# Tuning a minibinder against the molybdopterin synthase catalytic subunit

The target was a bacterial molybdopterin synthase catalytic subunit: MEEIYVQITTDEISLEDAIMRVKSPNHGAIDLFIGVVRNNHDGREVSRITYDAHEKLAKRSLADICRKAMGFWPNTRYAVLHYKGELPVGGTSIVIAASSPHRAESFESCRYVIEEIKLRAPIWKKEHYLEGKSEWLPGHSLRYDAGYATELCCGKCCGEKHG

The starting design was a 65-residue minibinder: MSEEEKEEKKELEEKFEEVKKEFMEIADKNEEISEEFIEERLKELRELAKEIKKYEGDQYYPGPF

Predicted starting complex, target first:
Amino acid sequence: MEEIYVQITTDEISLEDAIMRVKSPNHGAIDLFIGVVRNNHDGREVSRITYDAHEKLAKRSLADICRKAMGFWPNTRYAVLHYKGELPVGGTSIVIAASSPHRAESFESCRYVIEEIKLRAPIWKKEHYLEGKSEWLPGHSLRYDAGYATELCCGKCCGEKHG
Amino acid sequence: MSEEEKEEKKELEEKFEEVKKEFMEIADKNEEISEEFIEERLKELRELAKEIKKYEGDQYYPGPF
């Protein structure tokens, strides 16, 4: 189905490829969701994530989700690209593109696809943590912590506790 | 973690991998897997992941990103 492009890949995901797949002359809106590996989860420092999937089955599930979205928003196009393999912090795990004539449908359909993928896609991840790195970095948090510190050591780890 | 807790976690991790492997093997052999079968297997993996989460160390999540 031309309106739906799904890929499970061991290569770096191309945002440009996703965008090109959903362009249409009568579509004035494109929305992107980009899932990125964070350096933390539940107070633990993440070192890397391993993604696993049955490629054929995952592609079928992703495509079915997009087809259901087209039932709710008939004039839409989708691209879903998901990474398989080992991915470092900062790596892109998924790109979802949704396009529509006008912005409301692209936001709504993109959100629908995101949530359905989280619930239904047969894709698994294993989060690997750094042992012994479960505490705050003393030099940053302790120095600024009179009220609430918002600036921290490696700079932008704020997403862990302040994001 | 205690040595007992490490063994308990290891048994759960092995079960998680076994369920996942069996699911993937069935998917390789069958083109006609129902959505209900997929949902049940994902639910089983989620329950195992919740049990593993009670322990320290690596964590498992069914579902992408």

The binder's two helices lay against a target surface that included H54, L57, R120, P122 and W124. A short binder strand paired with the target strand bearing K125 and E127, and the binder's tail reached a hydrophobic patch around target F33, I94 and I114. Nothing here was measured: structures and outcomes alike were computed.

Each mutant was made from, and compared with, the best design so far, called the template. Mutated positions always refer to the binder.

## Around target W124

Following the mutation of L to N at position 45, predicted binding was enhanced. The leucine, on the second helix, had rested against target W124, whereas the asparagine hydrogen-bonded to it. Binder F16 also came into contact with that tryptophan. Tryptophan offers polar atoms as well as a broad nonpolar face, so a polar partner among hydrophobic neighbours may have suited it. This mutant became the template.

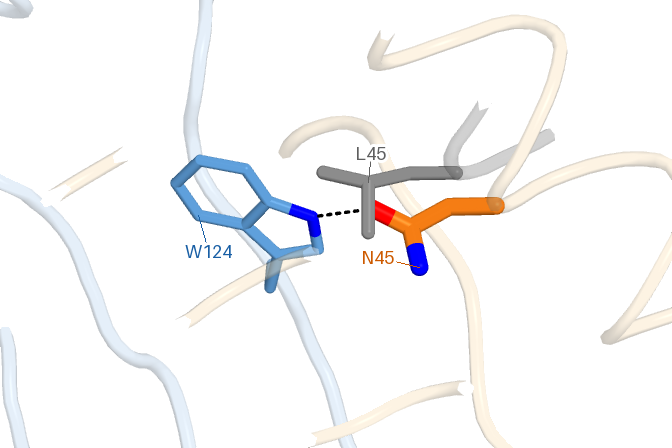
L to N at position 45 beside target W124, with the old side chain gray, the new one orange and the target blue. Here and below, any dashes link polar atoms that lie close in one sampled model; the text goes by what most predictions agree on, which may be fewer bonds.

My guess from the prediction was that P to V at position 62 strengthened binding greatly. In the binder's strand, proline had only grazed target I123 and W124, and valine merely brushed those two and A121, so direct contacts explained little. The benefit may have come from the backbone: proline fits poorly in most strands, while beta-branched valine favors them. The valine was carried forward with N45.

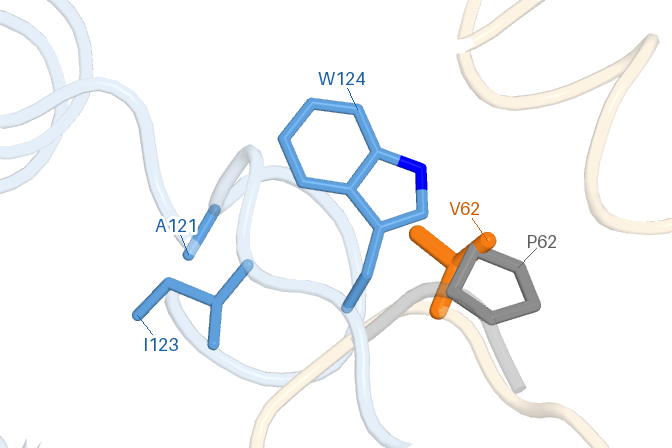
P to V at position 62, with target A121, I123 and W124.

## The tail, the strand region and the first helix

Binding after K to M at position 20 and F to W at position 65 was predicted to be far weaker. On the first helix, methionine kept the lysine's contact with target W124 but lost its salt bridge to target D52. At the tail, phenylalanine had nestled among target F33, I94, I114, I117 and K118. Tryptophan kept only K118 of these and added a backbone hydrogen bond to target K125. The larger ring probably did not fit, although either mutation could have caused the loss. Neither was kept.

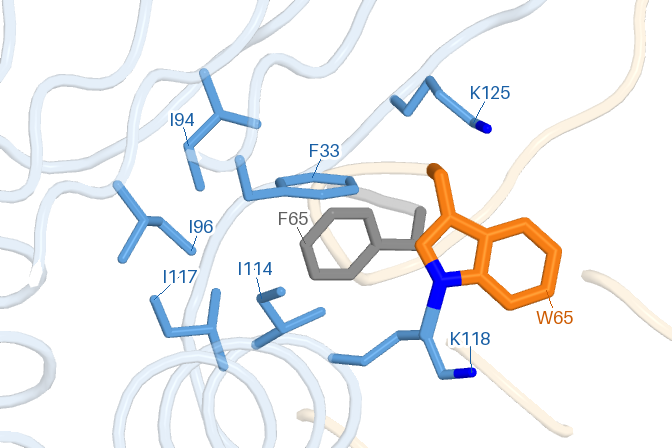
F to W at position 65, with target F33, I94, I96, I114, I117, K118 and K125.

Carrying D to E at position 58, the binder was expected to bind about as well as the template. In the loop before the strand, both acids lay against target K126 and H128, forming a salt bridge with the lysine and a hydrogen bond with the histidine. The extra length seemed harmless while the carboxylate remained. The template kept D58.

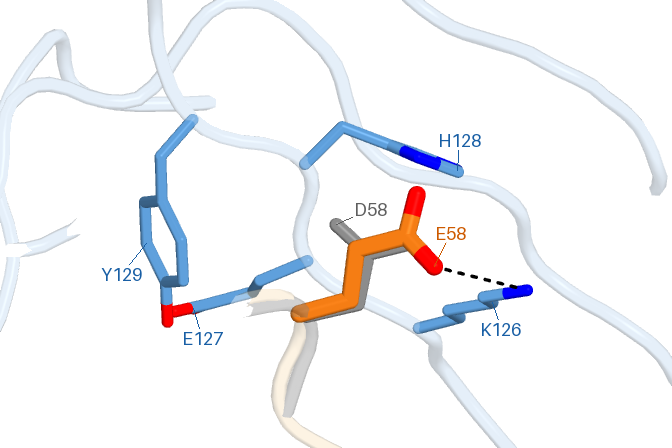
D to E at position 58, with target K126, E127, H128 and Y129.

The computed affinity conferred by A to N at position 27 trailed that of the template. The alanine, on the first helix, had tucked against target H54 and L57, while asparagine found no lasting partner. Neighbouring contacts rearranged, and binder D28 lost its hydrogen bond to target H54. A larger, polar group probably sat badly in this close, partly nonpolar spot, and the alanine stayed.

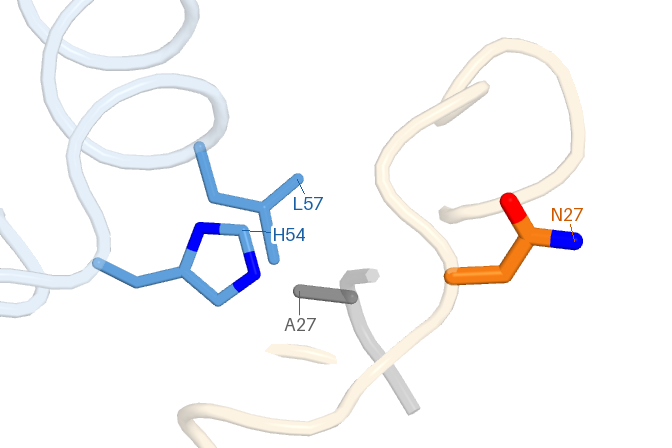
A to N at position 27, with target H54 and L57.

Following the mutation of D to S at position 58, modelled binding was reduced. Serine made a backbone hydrogen bond to target Y129 but gave up the aspartate's interactions with target K126 and H128. Since glutamate had been tolerated, this suggested that the position needed the charge or reach of an acidic side chain. The mutant was set aside.

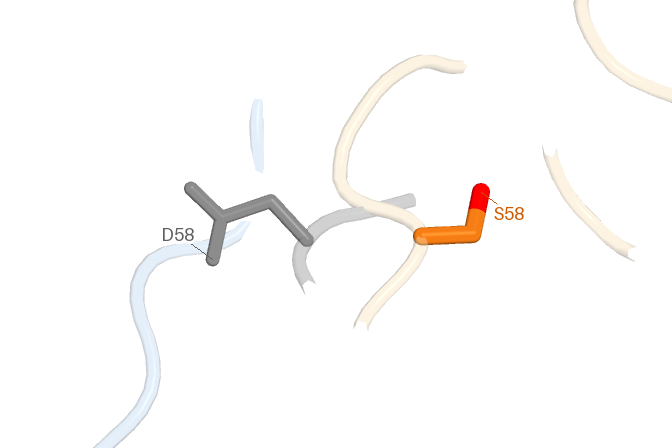
D to S at position 58, with the old binder laid onto the new pose.

Binding after Y to N at position 61 was predicted to be about the same. Tyrosine had hydrogen-bonded to target H41 and lain against H41, K125 and E127. Asparagine kept only the contact with K125, including the hydrogen bond between their backbones. Strand pairing therefore seemed to matter more here than the aromatic ring. The template retained Y61.

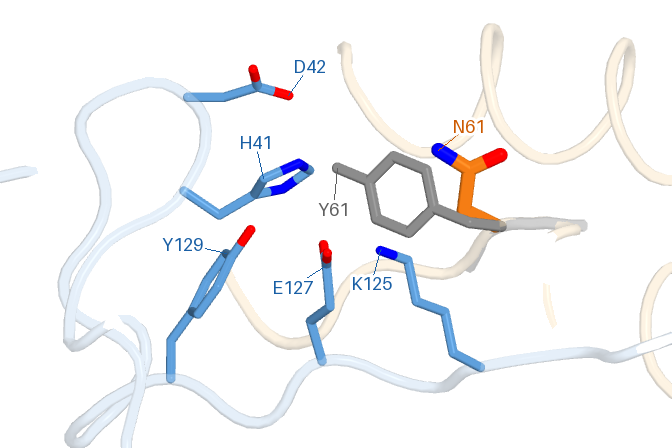
Y to N at position 61, with target H41, D42, K125, E127 and Y129.

## The helices near target L57 and R120

Carrying A to I at position 27 and Y to F at position 60, the design was predicted to be a weaker binder than the template. Isoleucine still met target H54 and L57, and phenylalanine, in the strand, still leaned on target K126. Binder E31, however, lost a backbone hydrogen bond to target R60, as it had with asparagine at position 27. Crowding at that position would fit both results, but the missing tyrosine hydroxyl could also have mattered. Both mutations were dropped.

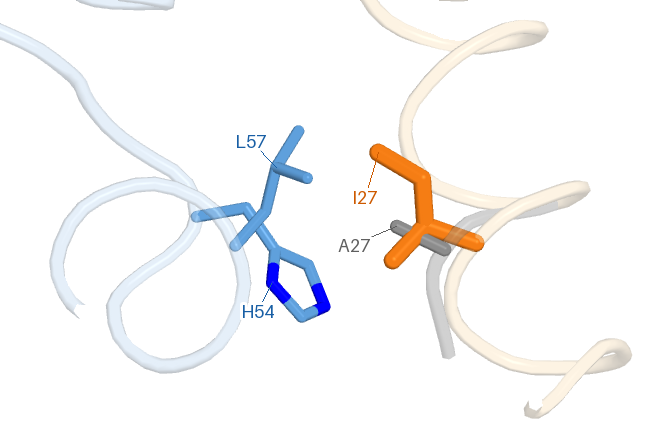
A to I at position 27, with target H54 and L57.

The predicted affinity conferred by F to L at position 23 and E to Q at position 39 exceeded that of the template. On the first helix, leucine kept the phenylalanine's contacts with target L57 and W124 but no longer reached P122. On the second, glutamine replaced a salt bridge to target R120 with packing against that residue and a hydrogen bond to its backbone. Binder E35 also lost both a close approach to the like-charged target D64 and a salt bridge with target K68. The helices may have settled more comfortably, though neither mutation could be credited alone. Both entered the template.

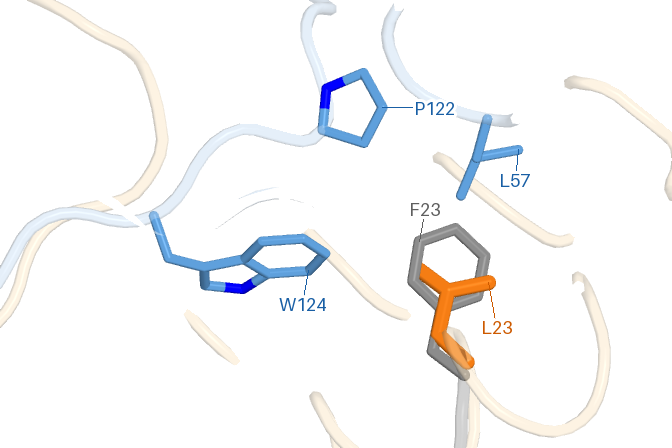
F to L at position 23, with target L57, P122 and W124.

## The binder's loops

Following the mutation of E to M at position 56, predicted binding was essentially unaltered. Both side chains only skimmed target R44, so this loop position apparently offered little to either a charged or a hydrophobic residue. The glutamate stayed.

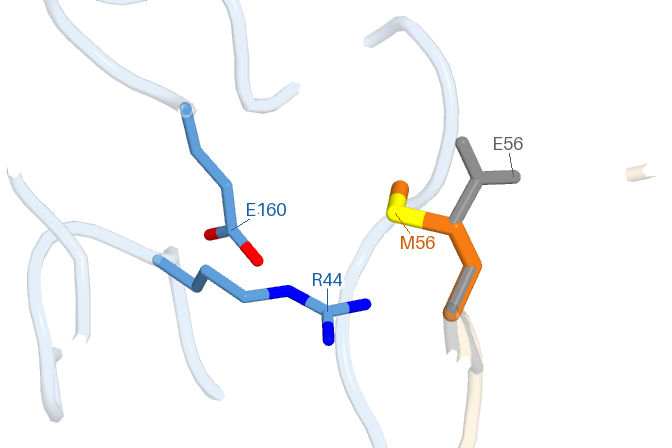
E to M at position 56, with target R44 and E160.

My guess from the computed result was that G to W at position 63 weakened binding. Just beyond the strand, tryptophan preserved the glycine's backbone hydrogen bond with target I123 and added contact with target K118, so its own contacts did not explain the loss. Glycine may have allowed a backbone shape or a close approach that a bulky residue strained. The template kept G63.

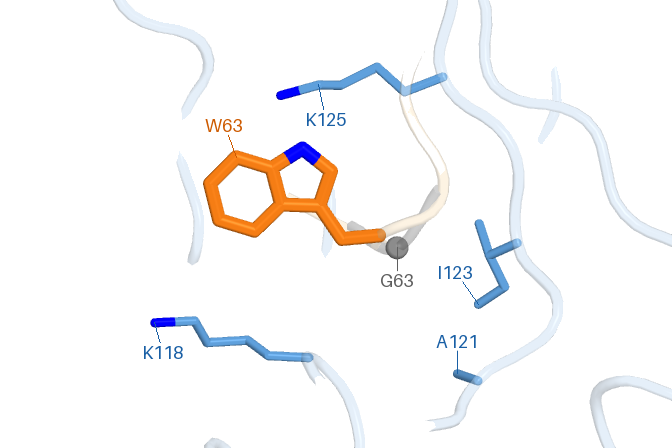
G to W at position 63, with target K118, A121, I123 and K125.

Binding after I to L at position 33 was computed to be much the same. In the loop between the helices, isoleucine had made a backbone hydrogen bond to target R60, while leucine only glanced off target L57 and R60. That bond apparently contributed little. The mutation was not adopted.

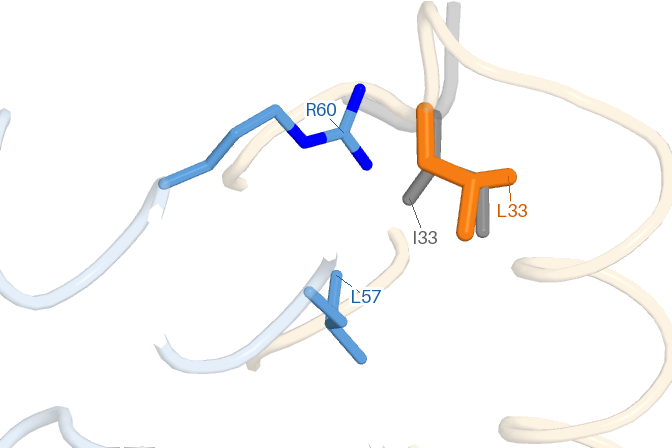
I to L at position 33, with target L57 and R60.

Carrying G to E at position 57, the binder was expected to bind more weakly than the template. Glycine had formed a backbone hydrogen bond to target R44. Glutamate lost it and made only faint contact with target R44 and Y129, forming no salt bridge despite the nearby arginine. This loop may have depended on the backbone freedom of glycine, which was retained.

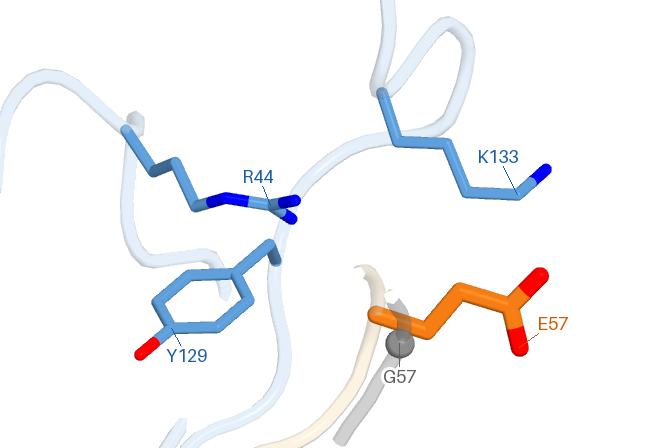
G to E at position 57, with target R44, Y129 and K133.

## Near target H41, D42 and L57

The modelled affinity conferred by L to F at position 23 and Y to M at position 61 trailed that of the template. The restored phenylalanine regained target P122, but binder A27 lost touch with target L57. Methionine kept the tyrosine's packing and strand pairing, without its hydrogen bond to target H41. Asparagine at position 61 had lost that bond at no evident cost, which cast suspicion on the phenylalanine without isolating it. Neither mutation was kept.

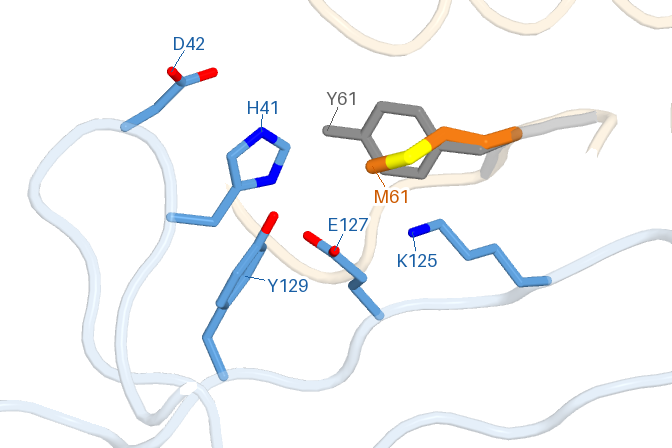
Y to M at position 61, with target H41, D42, K125, E127 and Y129.

Following the mutation of K to L at position 53, predicted binding hardly changed. The lysine, late in the second helix, had formed a salt bridge with target D42, whereas leucine scarcely reached target R44. Surface salt bridges often add little because water competes for both charges, which may have been the case here. The lysine stayed.

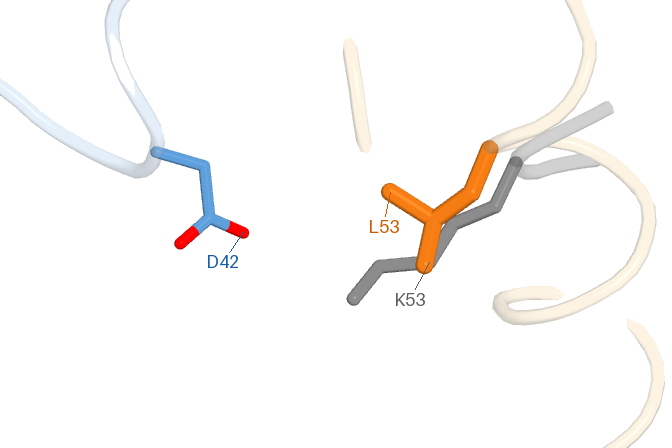
K to L at position 53, with target D42.

My guess from the prediction was that E to M at position 31 left binding roughly unchanged. In this template the loop glutamate had no consistent target partner. Methionine lay against target K56, L57 and R60 and made a backbone hydrogen bond to R60. The contacts did not explain why this brought no gain, and the mutation was not carried forward.

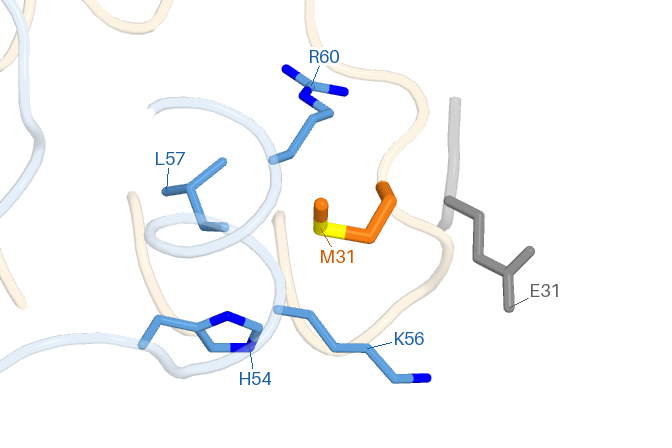
E to M at position 31, with target H54, K56, L57 and R60.

## The whole interface

The best design combined F to L at position 23, E to Q at position 39, L to N at position 45 and P to V at position 62. It was predicted to bind far better than the starting design, and its interface was modelled with confidence.

Its sequence was: MSEEEKEEKKELEEKFEEVKKELMEIADKNEEISEEFIQERLKENRELAKEIKKYEGDQYYVGPF

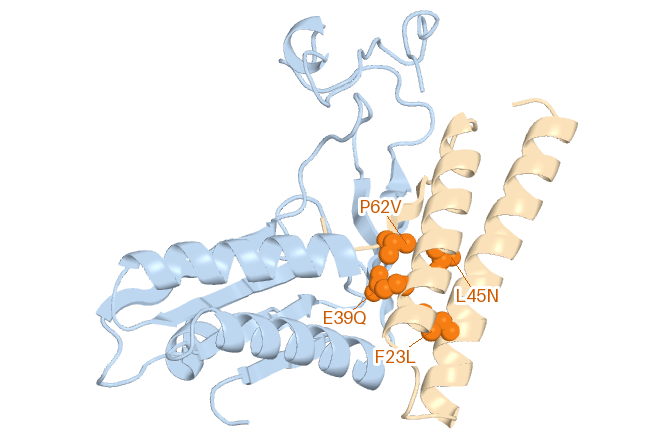
The final complex, with the target pale blue, the binder pale orange and the side chains that differ from the start as orange spheres.

On the helices, the predictions favored surrounding target W124 with hydrophobic binder residues (F16, L23, M24 and L42) and a hydrogen-bonding asparagine at position 45. They preferred a small alanine at position 27 against target H54 and L57, and favored leucine at 23 together with glutamine at 39, which faced target R120.

Along the strand and tail, they favored backbone pairing with target I123, K125 and E127, a strand-friendly valine at binder position 62, an acid at 58 beside target K126 and H128, and phenylalanine at 65 on the hydrophobic patch. Binder positions 31, 33, 53, 56 and 61 each tolerated the single mutation tried. The predictions argued against proline at 62, serine at 58, larger residues in place of the glycines at 57 and 63 and probably the alanine at 27, and enlarging the ring at 65 while removing the charge at 20.